A minibinder at the strand edge of YhbY

The starting design is a 64-residue minibinder that lays its first strand alongside a strand of YhbY, a bacterial RNA-binding protein involved in ribosome assembly. Every structure and binding outcome described here is a computational prediction, with no measurement behind it.

Target sequence: MLKGSQRKFLRGLAHDLKPLVQVGKGGVSATVLDTVDRALEAHELIKVQIMAERDERPEMVAQIESGARCECAGTIGKMAILFRQKSDPEKRKISLPS

Starting binder sequence: MIDKILKEAKKYFPDEKNISIIFDVFEEETEDGKTETIVEVYAFDNKTGKKAKIAKAPDEELKQ

Structure prediction before any mutation:
């Protein structure tokens, strides 16, 4: 589980990212989860735009966290910043602060 | 699958760094009366705001 300092660090790294995935109508499907999973495996840190109403977004973020086994470092409007570190330390691209 | 989707998207928008992939999900009734989850996939160009449909298929077929 990410610490507050680590979440802040990740939000800073993600500031200039464009969303790779946009979750449109109908919400989170198996295809969306598989796409997010593979994107995280390639990049560790991605930005996803959730095209749902404000009150629906937290549940959709939780669905993505559970289904793609990742952690949200924060949200800004419709954007969710998602992180999953590779288990092999030698292959990690992002070094988290202590 | 994301690699295949991006390869298809680049046919419409060559600058990969500006591409997003939109997933729209809905249900359709099959001829058998069953309900099937359908996913429409769009390439979206963040620079111009244009989008192009690049796929429409049942969710289970795209998951692979």
């Amino acid at each position: 589980m990410l610490k507050g300092s680590q979440r802040k660090f990740l939000r800073g790294l993600a500031h200039d990212l464009k969303p790779l995935v946009q979750v449109g109508k109908g919400g989170v499907s198996a295809t969306v989860l598989d796409t997010v999973d593979r994107a995280l495996e390639a990049h560790e840190l991605i930005k996803v735009q959730i095209m749902a109403e404000r009150d629906e977004r937290p549940e959709m973020v939780a669905q993505i966290e559970s289904g793609a086994r990742c952690e949200c470092a924060g949200t800004i409007g419709k954007m969710a910043i998602l992180f999953r570190q590779k288990s092999d330390p030698e292959k990690r691209k992002i070094s988290l602060p202590s | 699958m994301i690699d295949k989707i991006l390869k298809e998207a680049k046919k419409y928008f060559p600058d990969e760094k500006n591409i997003s992939i939109i997933f729209d999900v809905f249900e359709e009734e099959t001829e058998d009366g069953k309900t099937e989850t359908i996913v429409e996939v769009y390439a979206f160009d963040n620079k111009t705001g244009k989008k192009a449909k690049i796929a429409k298929a049942p969710d289970e077929e795209l998951k692979q």

Binder residues I21, F23 and V25 form backbone hydrogen bonds with the target between L20 and K25. The side chain of F23 rests against target V21 and against T31, V32 and T35 in the neighboring helix. Both ends of the binder also reach that helix, and binder D59 hydrogen-bonds to target S29, A30 and T31 at its beginning. Each trial mutates the best design so far, called the template, and is compared with it.

Applied to the template, S20F is predicted to disfavor binding strongly. The small serine in the binder's first strand hydrogen-bonds to the backbone of target P19 and lies against target Q22. With phenylalanine, no reliable complex emerges. The ring cannot replace that bond and is probably too bulky for the space.

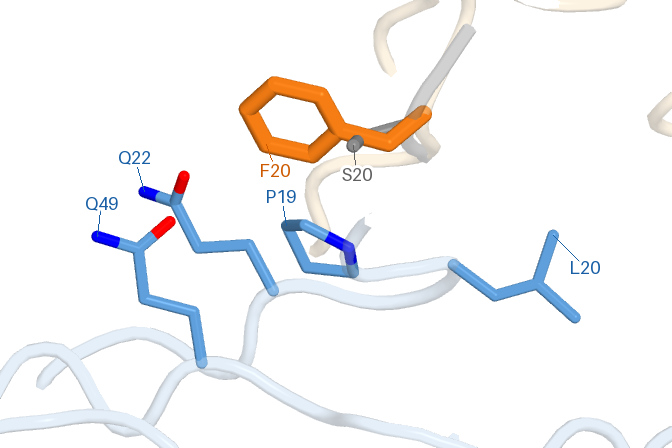
Binder mutation S20F near target P19, L20, Q22 and Q49, with the old side chain gray, the new one orange and target residues blue. Throughout, dashed lines are the polar contacts of just the one model drawn; the discussion ignores those that don't recur across predictions.

For K17E, the computed verdict is roughly neutral for binding. This binder loop residue only grazes target K18, whether it is lysine or glutamate. Reversing the charge near a lysine might seem useful, but the side chains appear too loosely associated for it to matter. The template keeps K17.

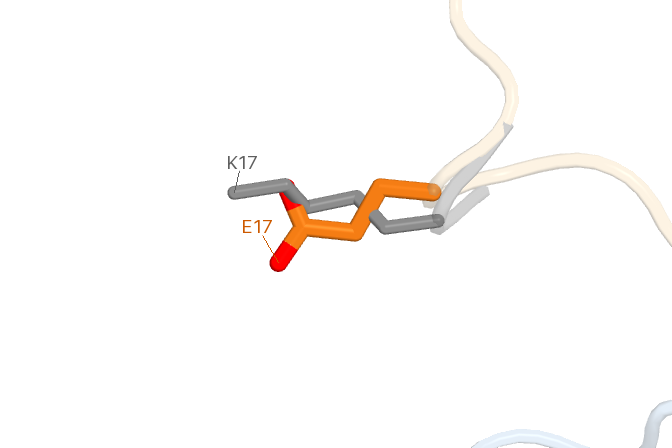
Binder mutation K17E, with no target residue close enough to be drawn.

The thing to know about I21V is that it leaves the predicted interaction about the same. Both residues make backbone hydrogen bonds with target L20 and Q22. Valine, like isoleucine, is β-branched and suits a strand, which may explain the tolerance. The mutation is not kept.

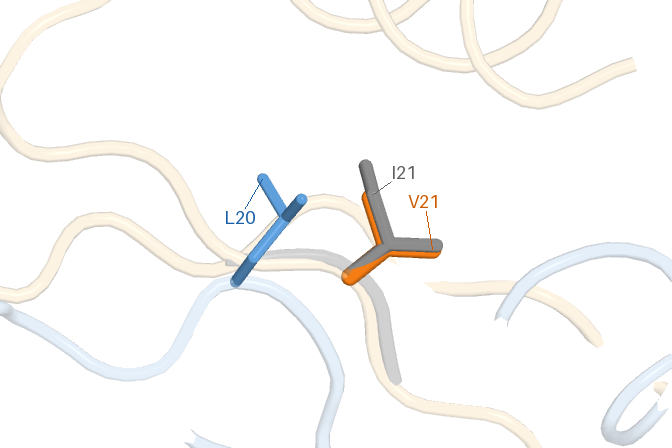
Binder mutation I21V beside target L20.

Given N46S and L62A, the variant is expected to fall far short of the template in binding. In the template, binder loop residue N46 brushes target P19 and Q22, while L62 in the tail leans on target T31. Both side chains shrink and the model finds no convincing placement, but this trial cannot apportion the blame.

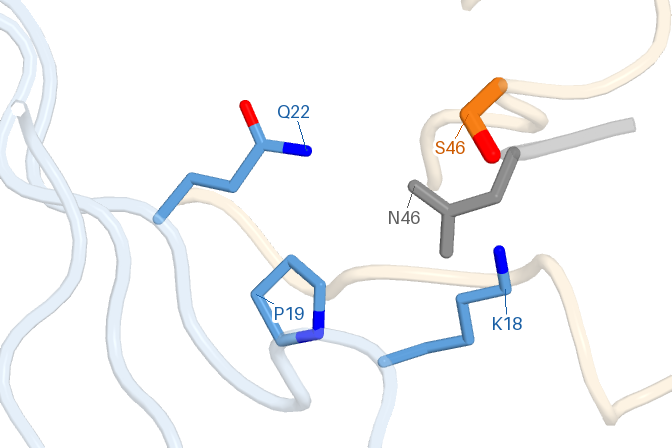
Binder mutation N46S near target K18, P19 and Q22, with the variant laid onto the template's pose.

Applied to the template, L6F strongly favors binding in the prediction. Leucine in the binder's first helix has no lasting contact with the target, whereas phenylalanine reaches target L20. The larger ring plausibly covers nonpolar surface beside the paired strands. Elsewhere, binder D3 gains a salt bridge to target R38, and binder N46 settles against target K18 and hydrogen-bonds to the backbone of P19. Binder I2 leaves target T35, and binder Q64 loses its bond to target R38. The L6F variant becomes the template.

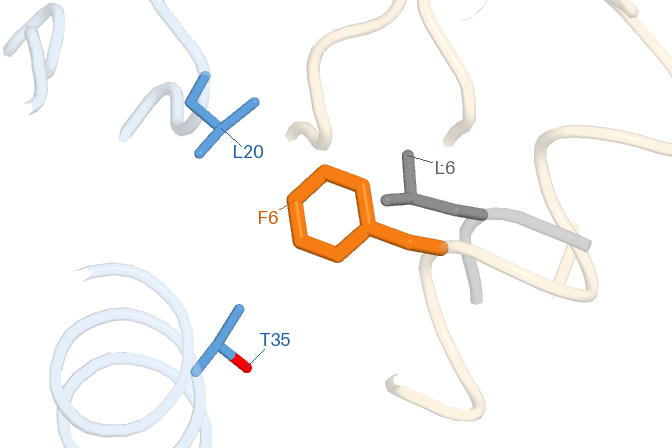
Binder mutation L6F with target L20 and T35.

The pair F23K and K63N is computed to be severely destabilizing for binding. Binder F23 covers the patch formed by target V21, T31, V32 and T35, and binder K63 lies against target A30 and D34. The variant has no dependable bound arrangement. Burying a lysine in a largely nonpolar site is a likely cost, although the tail mutation may contribute.

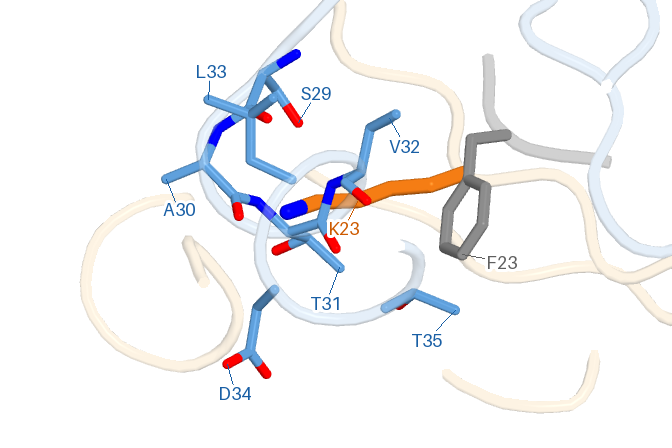
Binder mutation F23K by target residues S29 through T35, with the variant laid onto the template's pose.

The main point about D59W is that it greatly weakens the predicted interaction. The binder's aspartate hydrogen-bonds to target S29 and T31 and to the backbone of A30 and T31. A small, negative side chain suits the start of a helix, where backbone NH groups lack partners. Tryptophan cannot provide such a cap, which probably explains why no credible complex is found.

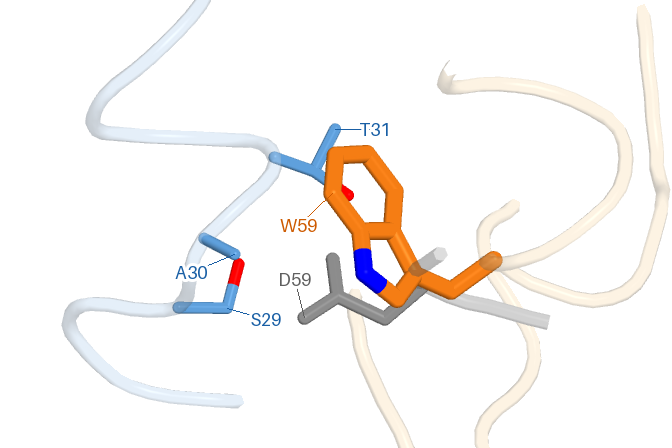
Binder mutation D59W with target S29, A30 and T31.

Given I22N, the variant is expected to bind far less well than the template. Either side chain in the binder's strand rests on target Q22, but the surroundings shift. Binder S20 trades its contacts with target L20 and the Q22 side-chain bond for its starting arrangement, binder I2 returns to target T35, and the salt bridge from binder D3 disappears. Asparagine is more polar and a poorer strand former than isoleucine, so it may unsettle the pairing.

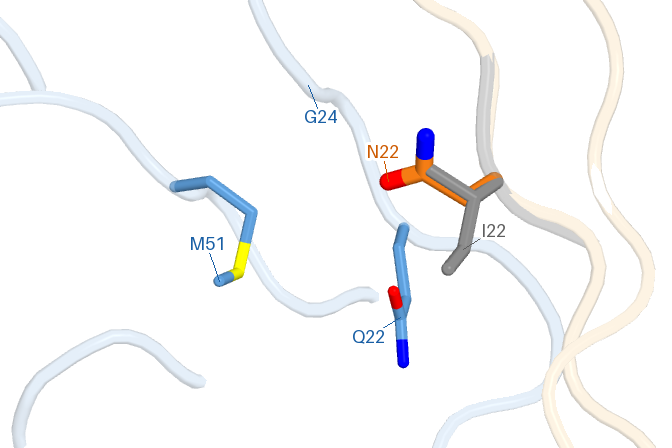
Binder mutation I22N with target Q22, G24 and M51.

Applied to the template, I5V is modelled as highly unfavorable for binding. Isoleucine in the binder's first helix lightly touches target T31, T35 and R38, and the shorter valine makes no persistent contact. Also lost are the binder's D3 salt bridge, its N46 bond to target P19 and its K63 contact with target D34. The penalty is large for so light a contact, suggesting that I5 helps position the helix.

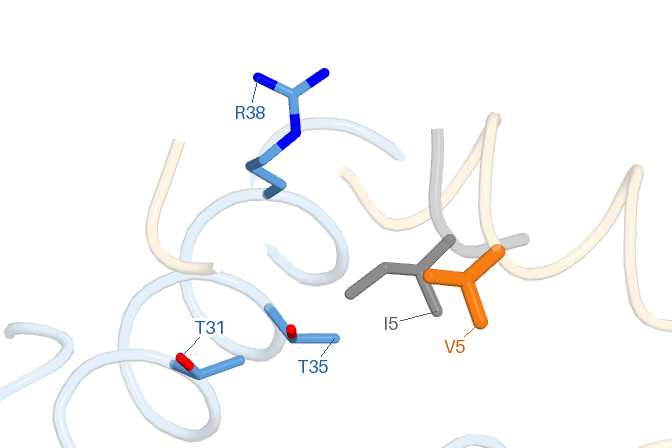
Binder mutation I5V with target T31, T35 and R38.

For F23E with F44H, the predicted verdict is heavily destabilizing for binding. Glutamate replaces the ring that sits between the target's strand and helix, while histidine replaces a residue in the binder's second strand that skims target Q22. No trustworthy complex results. A buried charge at position 23 is again a plausible cause, though again it is not tested alone.

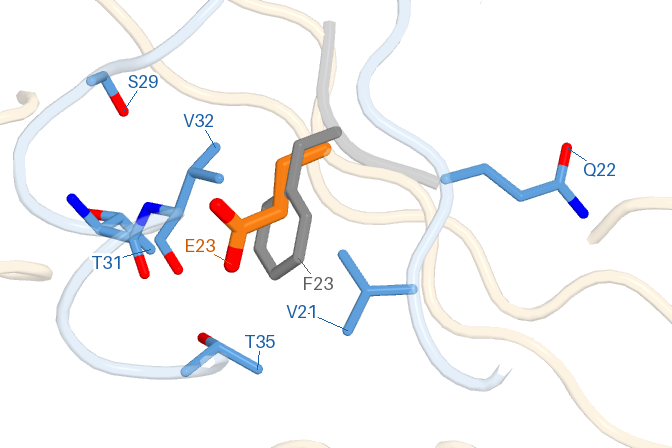
Binder mutation F23E with target V21, Q22, S29, T31, V32 and T35, the variant laid onto the template's pose.

What matters about N18S with N46D is that the pair sharply weakens the computed interaction. Binder position 18 stays in glancing contact with target K18. At position 46, aspartate only brushes that lysine and loses the hydrogen bond to the backbone of target P19, and the binder's D3 salt bridge also goes. Asparagine can donate a hydrogen to a backbone carbonyl and aspartate cannot, which offers an explanation without clearing N18S.

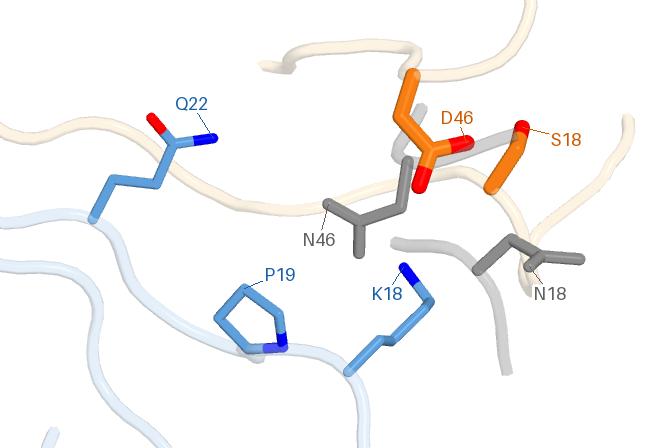
Binder mutations N46D and N18S with target K18, P19 and Q22.

Given L62A alone, the variant is expected to trail the template badly in binding. Alanine removes most of the side chain that rests on target T31, and the binder no longer docks convincingly. Leucine may hold the tail against the target's helix. This mutation could therefore account for the earlier N46S and L62A result, leaving the effect of N46S unknown.

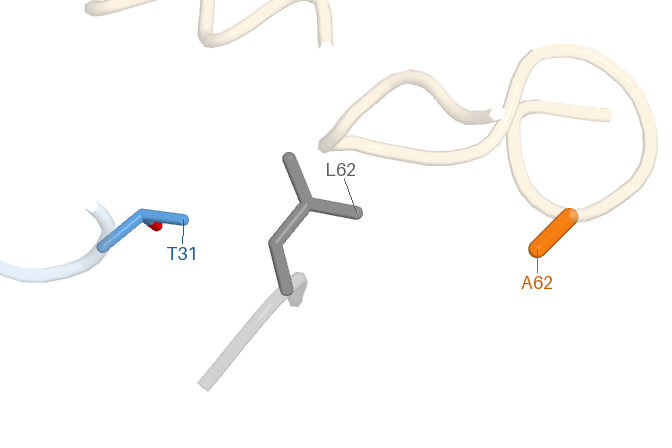
Binder mutation L62A beside target T31, with the variant laid onto the template's pose.

Applied together, I21L and L62F are predicted to disfavor binding by a wide margin. Binder L21 retains the backbone pairing and F62 still meets target T31, while binder I2 picks up target T35 and R38. However, binder D59 loses its hold on target S29 and A30. The larger ring may displace that nearby cap, but the two mutations are not separated.

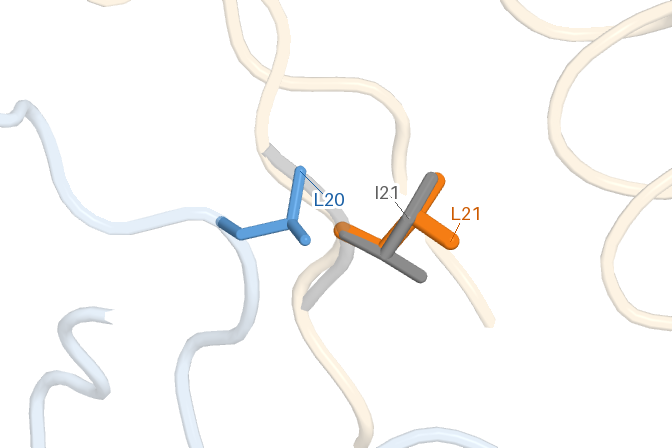
Binder mutation I21L beside target L20.

The pair I2V and E29P is computed to be stabilizing for binding. Neither position, one near the binder's N-terminus and the other in its first strand, contacts the target consistently before or after. Binder Q64 regains a backbone hydrogen bond to target R38. The contacts do little to explain the gain, and neither mutation can claim it alone. Both join L6F in the template.

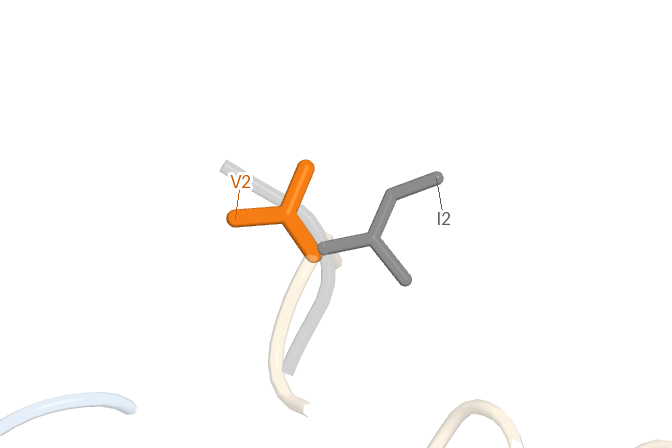
Binder mutation I2V, with no target residue close enough to be drawn.

The thing to know about F23L is that it greatly weakens the modelled interaction. Leucine preserves the backbone bonds and still touches target V32 and T35, but loses V21 and T31. Binder F6 gains target T35 and binder V39 gains target T31, while the Q64 bond to target R38 breaks. Nonpolar character alone seems insufficient here, since the broad ring spans strand and helix as leucine does not.

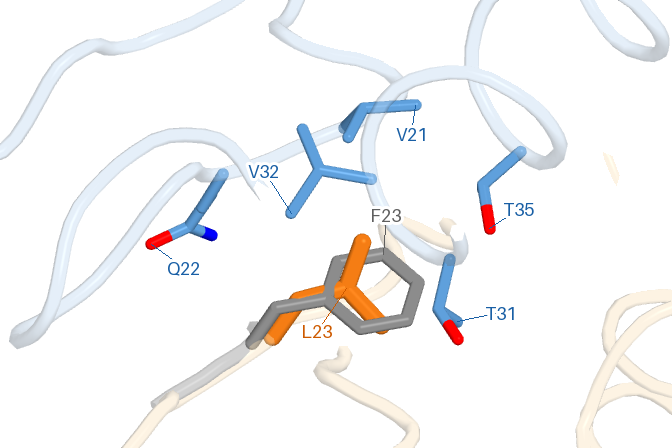
Binder mutation F23L with target V21, Q22, T31, V32 and T35.

Given S20T and E27P, the variant is expected to fall short of the template in binding. Binder S20 now lies on target L20 and hydrogen-bonds to Q22, whereas threonine bonds to the backbone of target P19 and touches P19 and V21. Binder position 27 stays clear of the target, yet binder D24 loses target K25 and binder N18 loses its bond to target K18. Either the added methyl group or the proline could disturb the strand.

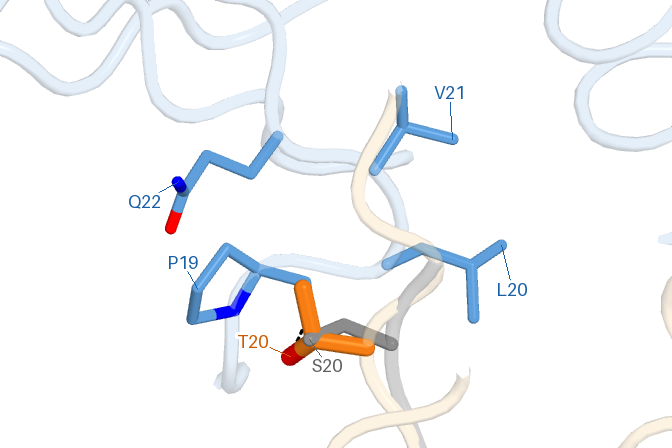
Binder mutation S20T with target P19, L20, V21 and Q22.

Applied to the template, K63S disfavors predicted binding. The lysine in the binder's tail lies against target D34, a complementary charge. Serine instead touches target A30 and makes a backbone hydrogen bond to T31, while binder Q64 lets go of target R38. The long, positive side chain probably helps keep the tail in place.

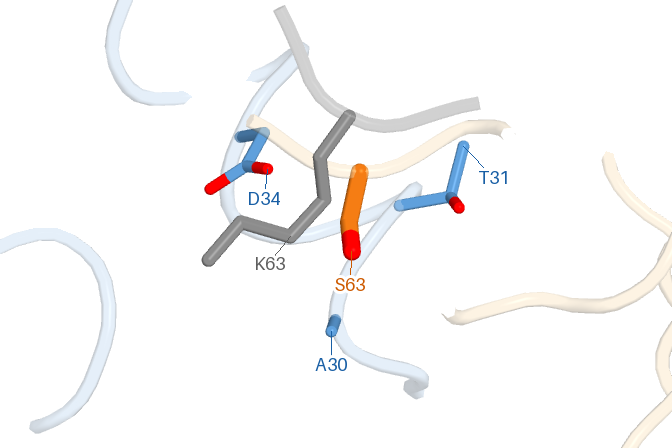
Binder mutation K63S with target A30, T31 and D34.

For F23L with N46E, the computed verdict is strongly destabilizing for binding. Binder L23 reaches target T31 this time but still misses V21. Binder E46 touches target P19 and hydrogen-bonds to Q22, giving up asparagine's contact with K18 and its bond to the P19 backbone. Binder Q64 loses target D34 and R38, and new contacts from binder V2 and V39 do not appear to compensate. Since F23L is costly alone, the share due to N46E is uncertain.

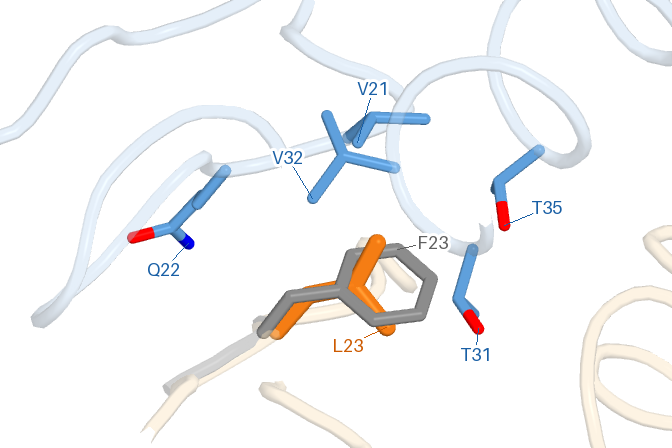
Binder mutation F23L with target V21, Q22, T31, V32 and T35.

The best design overall carries I2V, L6F and E29P. Its modelled interface is confident, and it is predicted to bind far better than the starting design.

Final binder sequence: MVDKIFKEAKKYFPDEKNISIIFDVFEEPTEDGKTETIVEVYAFDNKTGKKAKIAKAPDEELKQ

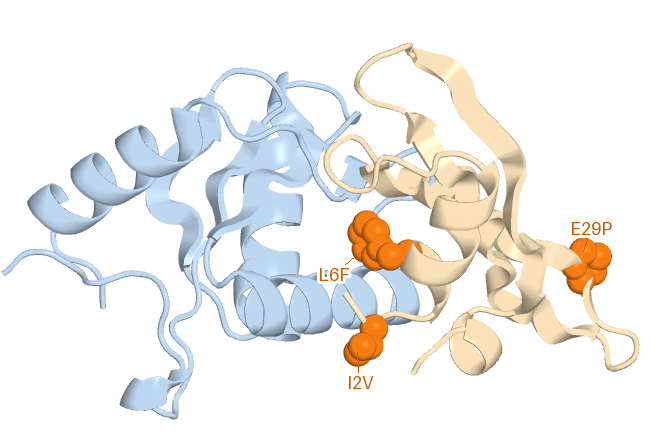
The final complex, with the target pale blue, the binder pale orange and side chains that differ from the start shown as orange spheres.

Against this target, the predictions favor a binder strand that pairs through positions 21, 23 and 25 with the target's L20 to K25 edge. Position 21 accepts isoleucine or valine, position 22 prefers isoleucine to asparagine, and position 20 does best as a small serine. They favor aromatic rings at binder position 23, bridging target V21 and the helix, and at position 6, covering target L20, with isoleucine beside it at 5. Along the target's helix they favor binder D59 as a cap, L62 on target T31 and K63 beside target D34. Asparagine at binder position 46 suits the backbone of target P19, and V2 with P29 is favored as a pair.

The predictions argue against bulky rings at binder positions 20 and 59, and against shortening the side chains at 5, 23, 62 or 63. Charge at 23 and acidic residues at 46 also look unpromising, although those appear only alongside other mutations.